The target was a P27 family phage terminase small subunit from Negativicutes.

Target sequence: MTKKEQARTALKQQYVDDLTPLLDTTTDAQRKCVLRILIDKIAYLTVYLEELQKDTLKTGVVVKYDNGGGQTGLRIHPAAQVYTQYSKTLNAALKQLQSFLPADTSTPDALTDFLGTHTVTKKK

Starting minibinder sequence: SPLSSPAGKEAVLERALQRFSELHRRMEAAEEEAGDEDEYRAAMEVYYDFIESEDAQELLREMEEAFRDDPDMQGFVAMYRQ

Co-folded model of the target and the binder:
């Protein structure tokens, strides 16, 4: 396992740990299970989007290679299309996460802190 | 329906947790095996292959049935069908 792979795995685990306090918002085993799925997904997507964002900032050429702006789409790996797809998936997961939290209470500190720390979680 | 029982719901959710955690690990593995230019496409291929598979679609249908009267769960399942 390379240093990059080790750093990525450690970072995902850190984000899982940062969001794990959300499990304490409910005593329902079924809701806890769904929250665990969502936390794992959100942690993965956040790490991935942060890495992708850093890569695309360095190489504007990848964006130029993308199927963006009404051009004919190819089956491509362009950063713009992949970023958009994962960003939509992250936003949907965050919305579902919030729907499983208590509806009439303020947003838990763990979630507020996570959203404030990670710019990729902001709506565009 | 046997899926709507507490045991059925628990079994479906445990399977969902296992499968979606496994999906993310497979996506990570595909990124690591691909070259820098292909890592993002490789992960997306793993994701779409899973979602389009018979196993994933059956799991999603079972979740829909087990939690038919739970709007939050219907929203969760719908997220994977977008």
């Amino acid at each position: 396992m390379t240093k990059k792979e080790q750093a990525r795995t450690a970072l995902k685990q850190q984000y899982v740990d940062d969001l794990t306090p959300l499990l304490d918002t409910t005593t329902d085993a079924q809701r806890k299970c769904v929250l665990r799925i969502l936390i794992d997904k959100i942690a993965y997507l956040t790490v991935y989007l942060e890495e992708l964002q850093k890569d695309t900032l360095k190489t504007g050429v990848v964006v130029k290679y993308d199927n963006g702006g009404g051009q004919t789409g190819l089956r491509i790996h362009p950063a713009a299309q992949v970023y958009t797809q994962y960003s939509k998936t992250l936003n949907a997961a965050l919305k579902q996460l919030q729907s499983f939290l208590p509806a009439d209470t303020s947003t838990p500190d763990a979630l507020t802190d996570f959203l404030g720390t990670h710019t990729v979680t902001k709506k565009k | 329906s046997p899926l709507s029982s507490p045991a059925g719901k628990e079994a479906v959710l445990e399977r969902a947790l296992q499968r979606f955690s496994e999906l993310h690990r497979r996506m990570e593995a595909a990124e690591e095996e691909a070259g820098d230019e292909d890592e993002y496409r490789a992960a997306m291929e793993v994701y779409y292959d899973f979602i389009e598979s018979e196993d994933a679609q059956e799991l999603l249908r079972e979740m829909e049935e087990a939690f038919r009267d739970d709007p939050d769960m219907q929203g969760f399942v719908a997220m994977y069908r977008q």

All structures here were predicted, and every statement about binding was drawn from those predictions rather than from measurement.

## Trial 1: Leu17→Tyr

Leu17, in the binder's first helix, lay against the target's Cys33, Arg36 and Ile37. With tyrosine in its place, predicted binding was much weaker than for the starting design, which remained the parent. The variant could not be placed on the target with confidence. A rigid aromatic ring may have been too bulky for the space between these helices.

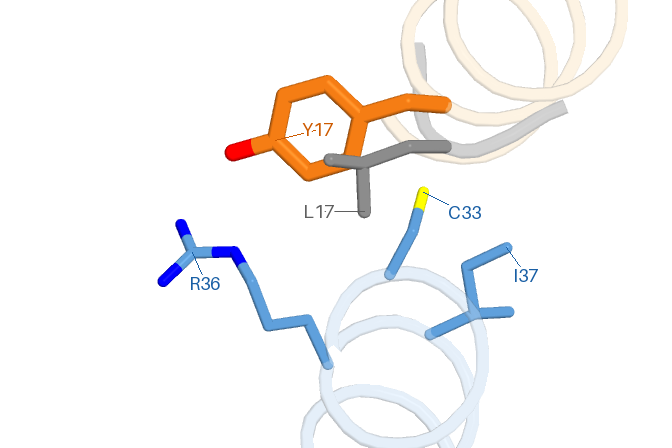
Leu17→Tyr laid onto the parent's pose near target Cys33, Arg36 and Ile37, with the old side chain in gray, the new one in orange and target residues in blue. Here and below, any dashes link polar atoms that lie close in one sampled model; the text counts only contacts that most of the models share.

## Trial 2: Glu28→Asn

Farther along helix 1, the binder's Glu28 formed a salt bridge with target Lys12 and rested against target Tyr44. Changing it to asparagine was predicted to be harmful, and the parent was kept. No reliable pose emerged. Asparagine is shorter and uncharged, so losing the ion pair was a plausible cause.

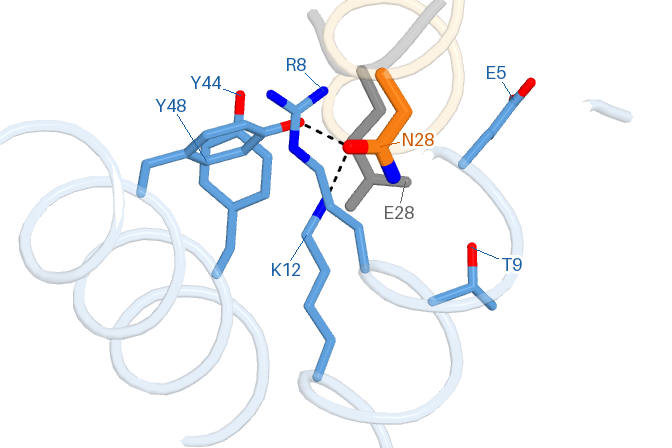
Glu28→Asn, with target residues including Arg8, Lys12, Tyr44 and Tyr48.

## Trial 3: Met27→Phe

The neighboring binder residue, Met27, also touched the target's Tyr44. Phenylalanine here gave weaker predicted binding and was dropped. The modelled complex was too uncertain to show new contacts. Both residues are hydrophobic, but methionine can bend to fit a surface in a way that a flat ring perhaps could not.

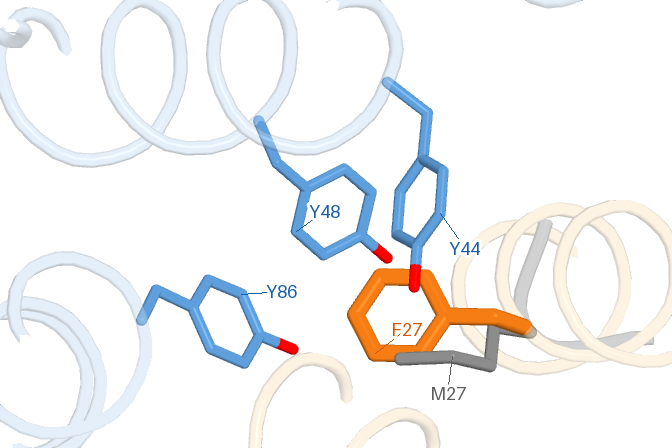
Met27→Phe beside target Tyr44, Tyr48 and Tyr86.

## Trial 4: Ala16→Trp

Ala16, in binder helix 1, only grazed the target's Ile37. The mutation to tryptophan was predicted to be very harmful, leaving the parent unchanged. The variant had no dependable placement on the target. Alanine's slight contact probably did not mean there was room for so large a side chain.

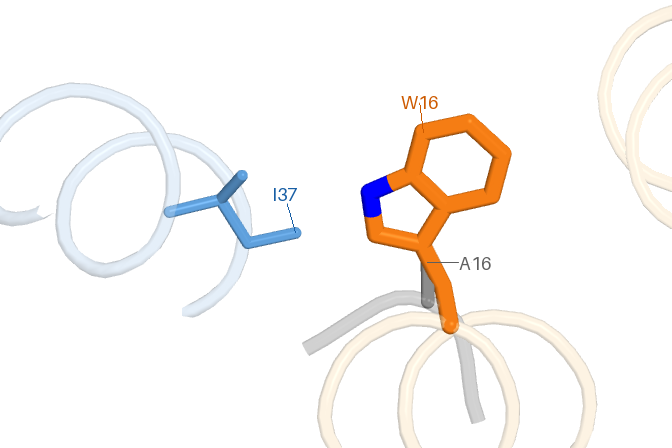
Ala16→Trp laid onto the parent's pose, next to target Ile37.

## Trial 5: Asp72→Asn

In the binder's fourth helix, Asp72 paired with the charge of target Arg31 and leaned on target Phe100. Predicted binding was weaker with asparagine, so the aspartate stayed. The binder's position became uncertain. Because asparagine keeps nearly the same shape, the missing negative charge was the likeliest explanation.

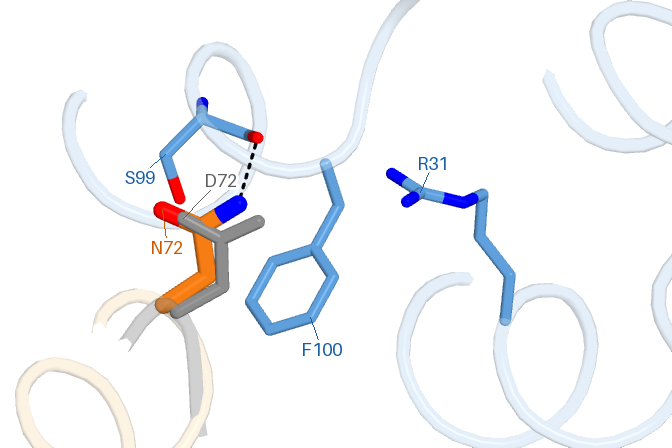
Asp72→Asn, with target Arg31, Ser99 and Phe100.

## Trial 6: Gly75→Thr

Gly75, also in binder helix 4, made only marginal contact with the target's Gln96. Threonine was predicted to weaken binding greatly and was not kept. There was no trustworthy pose to inspect. Its branched side chain may have crowded a place where the helix passed close to the target, or strained the helix itself.

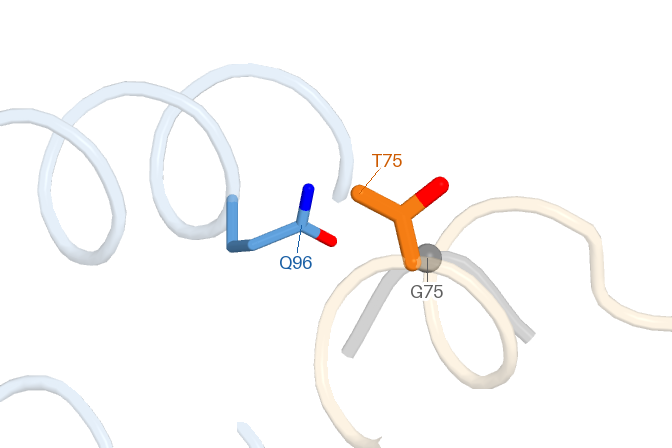
Gly75→Thr laid onto the parent's pose, near target Gln96.

## Trial 7: Lys9→Arg

Early in helix 1, the binder's Lys9 lay against target Gln30. Arginine was predicted to be helpful, and this variant became the parent. Arg9 touched the same glutamine and carried the same positive charge, so the contacts did not explain the gain.

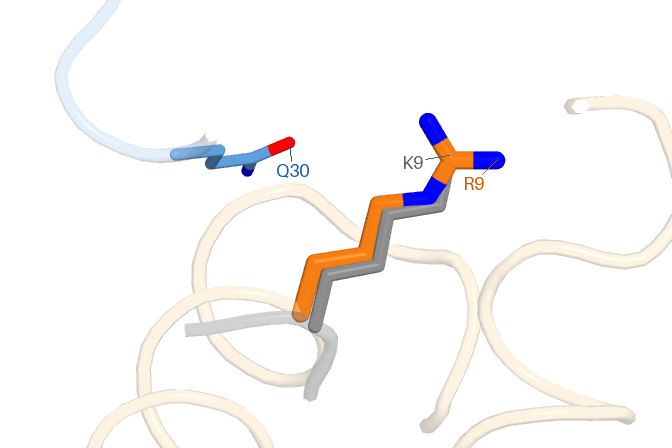
Lys9→Arg beside target Gln30.

## Trial 8: Phe76→Leu

Phe76, in binder helix 4, sat in a hydrophobic patch formed by the target's Val34, Ile37, Leu38 and Phe100, while its backbone hydrogen-bonded to target Gln96. Leucine made predicted binding much weaker than the parent's and was discarded. The prediction did not settle on a convincing complex. Leucine is nonpolar too, but was probably too small to span the patch as the ring had.

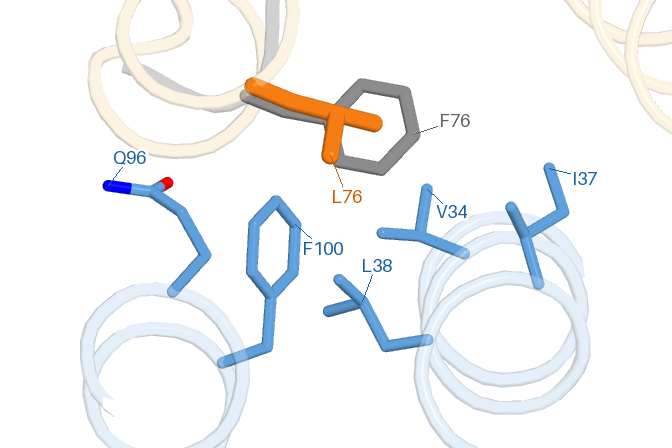
Phe76→Leu laid onto the parent's pose, among target Val34, Ile37, Leu38, Gln96 and Phe100.

## Trial 9: Phe20→Tyr

The binder's Phe20 contacted target Ile37 from helix 1. Tyrosine, which adds only a hydroxyl group, was predicted to be strongly harmful, and the parent stood. The variant's pose was unreliable. The hydroxyl may have clashed, or been buried in nonpolar surroundings without a hydrogen-bond partner.

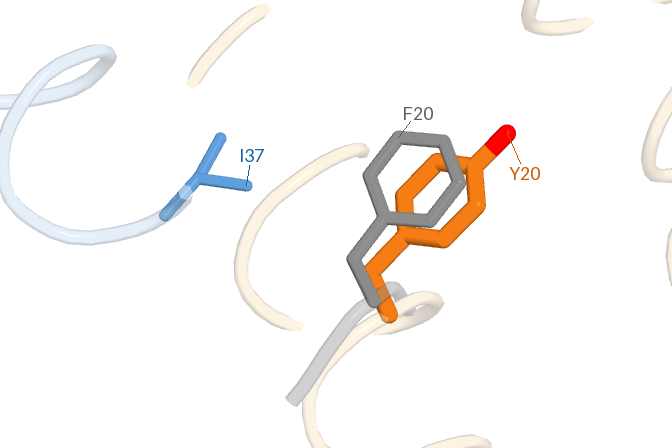
Phe20→Tyr laid onto the parent's pose, by target Ile37.

## Trial 10: Leu17→Glu

The binder's Leu17, which touched target Cys33, Arg36 and Ile37, was this time replaced by glutamate. Predicted binding was stronger, and the mutation joined Arg9 in the new parent. Glu17 stayed in contact with Cys33 and Ile37 and formed a salt bridge with Arg36, although binder Leu13 lost touch with Cys33. Unlike the bulky tyrosine of trial 1, glutamate seemed slim enough to fit, with its carbon chain on the nonpolar surface and its charged tip at the arginine.

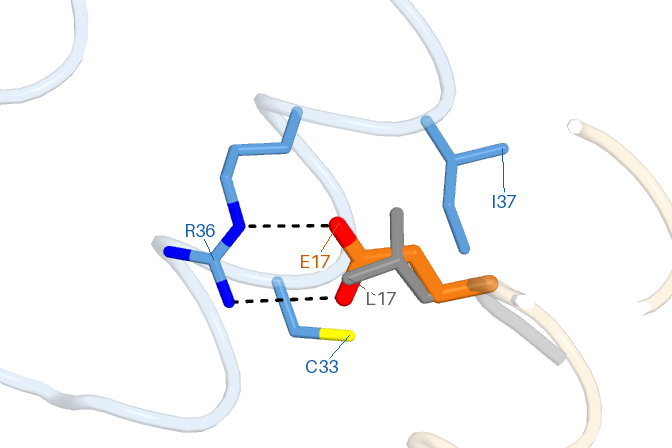
Leu17→Glu, with target Cys33, Arg36 and Ile37.

## Trial 11: Tyr40→Leu

Tyr40, in the binder's second helix, nestled among the target's Tyr48, Leu52, Ala79 and Val82 and hydrogen-bonded to target Asp55. With leucine, predicted binding fell far below the parent's, so tyrosine was retained. Leu40 still reached Tyr48, Leu52 and Val82, but lost Ala79 and the hydrogen bond. Elsewhere, binder Met79 picked up a contact with target Lys41. The site appeared to need tyrosine's reach, its polar tip, or both.

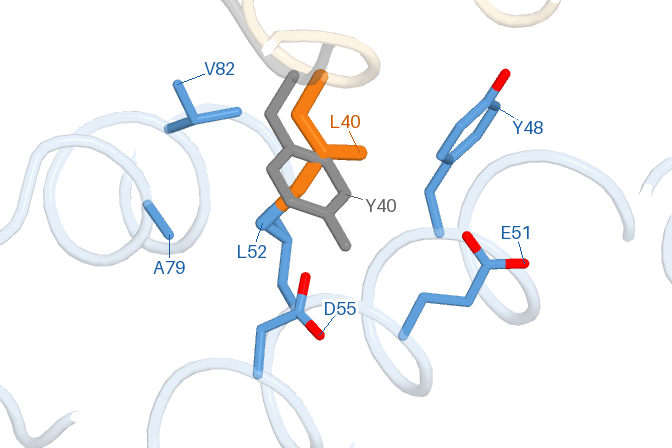
Tyr40→Leu among target Tyr48, Glu51, Leu52, Asp55, Ala79 and Val82.

## Trial 12: Glu31→Val

Late in helix 1, the binder's Glu31 made a salt bridge with target Arg8, a hydrogen bond with target Tyr44 and a contact with target Tyr48. Valine was predicted to strengthen binding and was carried forward, alongside Arg9 and Glu17.

Val31 kept only the Tyr48 contact. Binder Tyr40 exchanged its hydrogen bond to target Asp55 for one to target Glu51, which it now also lay against, and gained a backbone hydrogen bond with target Tyr86. Binder Tyr80 lost contact with target Lys41. A compact nonpolar residue may have suited the ring of Tyr48 and let helix 2 settle differently, outweighing the polar bonds given up.

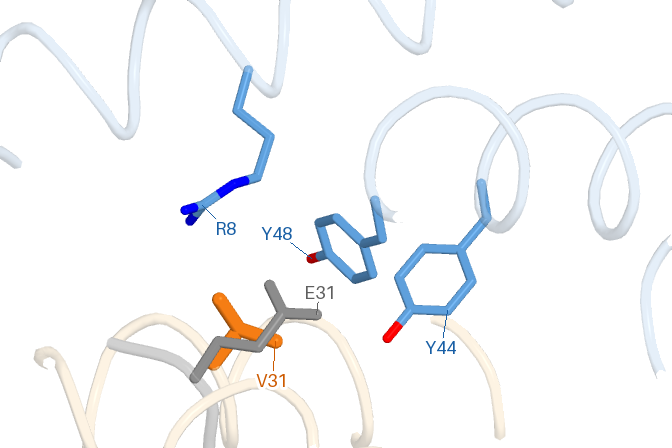
Glu31→Val, with target Arg8, Tyr44 and Tyr48.

## Trial 13: Phe76→Ile

In the current parent, binder Phe76 still covered the target's Val34, Ile37, Leu38 and Phe100. Substituting isoleucine was predicted to be very harmful, and it was rejected. As with leucine, no credible binding pose was found. The two results together suggested that this patch needed the size or flat shape of phenylalanine as well as its hydrophobicity.

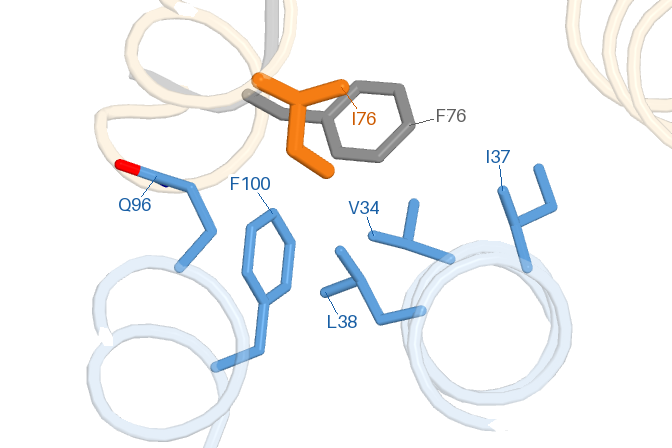
Phe76→Ile laid onto the parent's pose, among target Val34, Ile37, Leu38, Gln96 and Phe100.

## Trial 14: Met79→Lys

One turn farther along helix 4, binder Met79 fitted against the target's Leu38, Ala92, Ala93 and Gln96. Lysine gave much weaker predicted binding, and the parent was unchanged.

Lys79 merely brushed Gln96, and the whole binder shifted. Its Glu17 left target Cys33 and Ile37 and leaned on target Arg36, its His24 no longer rested against target Asp40, and its Leu13 moved onto target Ala29 and Cys33. Lysine is about as long as methionine, so the likely problem was bringing a charge into a largely nonpolar site.

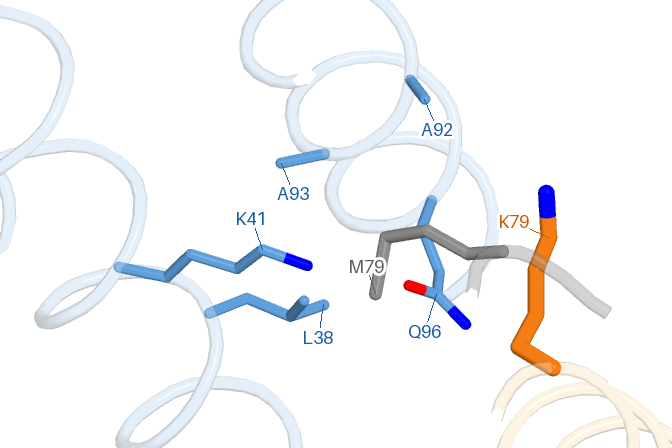
Met79→Lys, with target Leu38, Lys41, Ala92, Ala93 and Gln96.

## Trial 15: Glu32→Leu

Near the end of helix 1, binder Glu32 touched the target's Glu5, placing like charges close together. The change to leucine was predicted to be harmful and was not adopted.

Leu32 removed that repulsion and lay against target Arg8 instead. The binder's His24, Met27 and Glu37 gained contacts with the target's Tyr44, Tyr86 and Pro78, respectively. However, binder Glu39 lost a salt bridge with target Lys4, and binder Tyr40 lost both its hydrogen bond and its close fit with target Glu51. These losses in helix 2 may have cost more than the other changes returned.

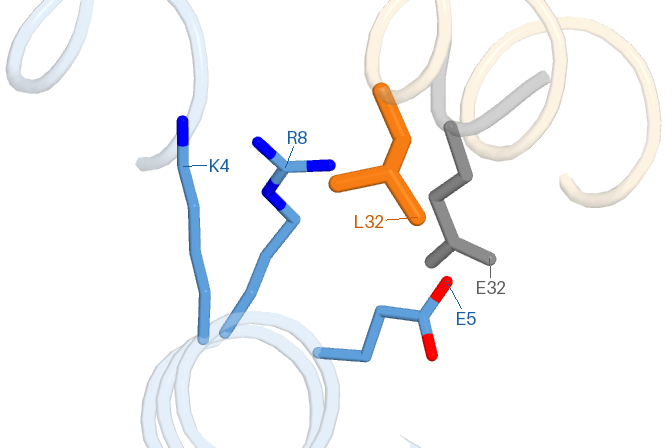
Glu32→Leu, with the parent laid onto the new pose near target Lys4, Glu5 and Arg8.

## Trial 16: Tyr40→Val

Binder Tyr40 now contacted the target's Tyr48, Glu51, Leu52 and Tyr86, with a hydrogen bond to Glu51 and a backbone hydrogen bond involving Tyr86. Predicted binding was far weaker with valine, so the parent was kept. Val40 preserved the interactions with Tyr48, Leu52 and Tyr86 but no longer reached Glu51, and binder Tyr47 lost its close contact with target Lys41. Like leucine, valine offered neither a ring nor a hydroxyl for an acidic partner, which probably explained both results.

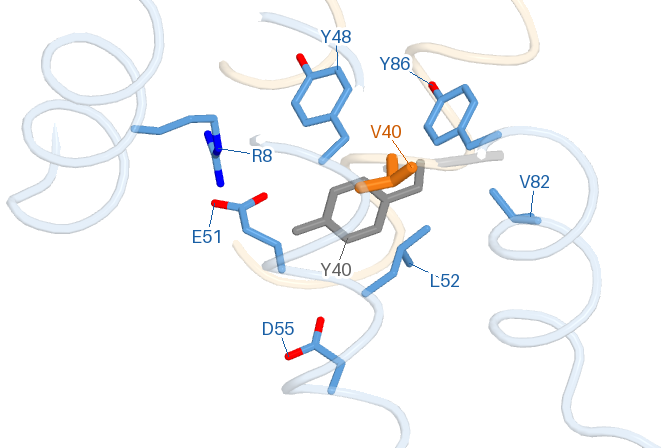
Tyr40→Val, with target residues including Tyr48, Glu51, Leu52, Asp55 and Tyr86.

## Trial 17: Pro6→Ser

Pro6, at the start of binder helix 1, barely reached the target's Gln30. Serine was predicted to be harmless, leaving binding about the same, and the parent was retained. Ser6 made the same glancing contact, consistent with a position at the fringe of the interface.

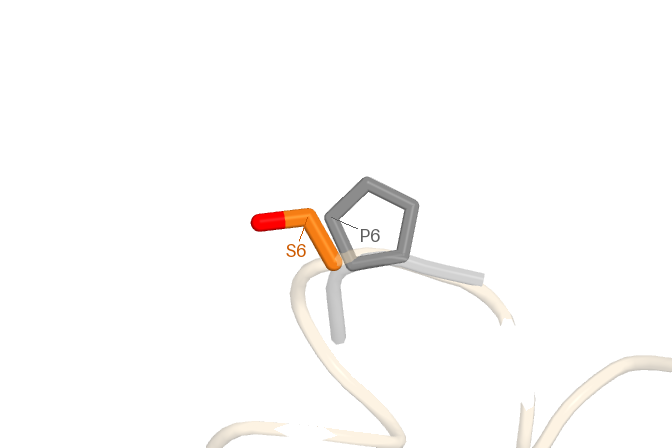
Pro6→Ser, with no target residue close enough to be drawn.

## What the predictions favored

The best design came from trial 12 and carried Lys9→Arg/Leu17→Glu/Glu31→Val. Its interface was modelled with confidence, and its predicted binding was much stronger than that of the starting design.

Final sequence: SPLSSPAGREAVLERAEQRFSELHRRMEAAVEEAGDEDEYRAAMEVYYDFIESEDAQELLREMEEAFRDDPDMQGFVAMYRQ

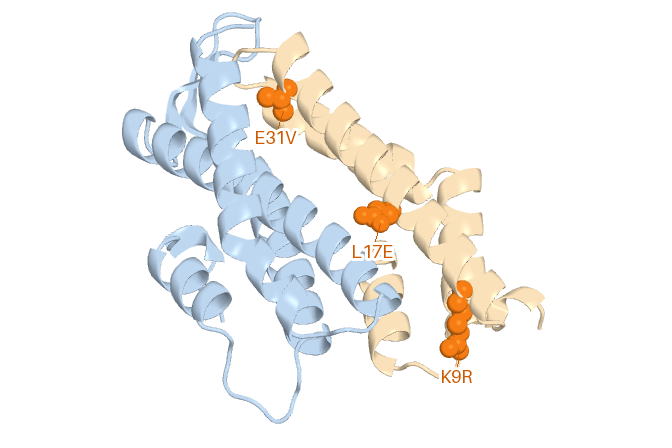
The final complex, with the target in pale blue, the binder in pale orange and the side chains that differ from the start as orange spheres.

The predictions favored a well-fitted nonpolar core. On the binder, that meant phenylalanine at 76 across target Val34, Ile37, Leu38 and Phe100, phenylalanine at 20 against target Ile37, and methionine at 79 by target Leu38, Ala92 and Ala93. Around the target's Tyr44 and Tyr48, they favored a flexible methionine at binder position 27, a compact valine at 31, and tyrosine at 40, whose hydroxyl could reach target Glu51 or Asp55.

Acidic binder residues were preferred opposite several of the target's positive charges: Glu17 at Arg36, Glu28 at Lys12 and Asp72 at Arg31. Charge pairing was not a complete guide, since giving up the salt bridge of binder Glu31 was predicted to help and removing the repulsion at binder Glu32 was predicted to hurt. Arginine was favored over lysine at binder position 9, for no clear reason.

The changes to avoid in the binder, according to the predictions, were aromatic rings at 16, 17 and 27, threonine in place of Gly75, smaller aliphatic residues at 40 and 76, loss of the charge at 28 or 72, a hydroxyl at 20 and a positive charge at 79.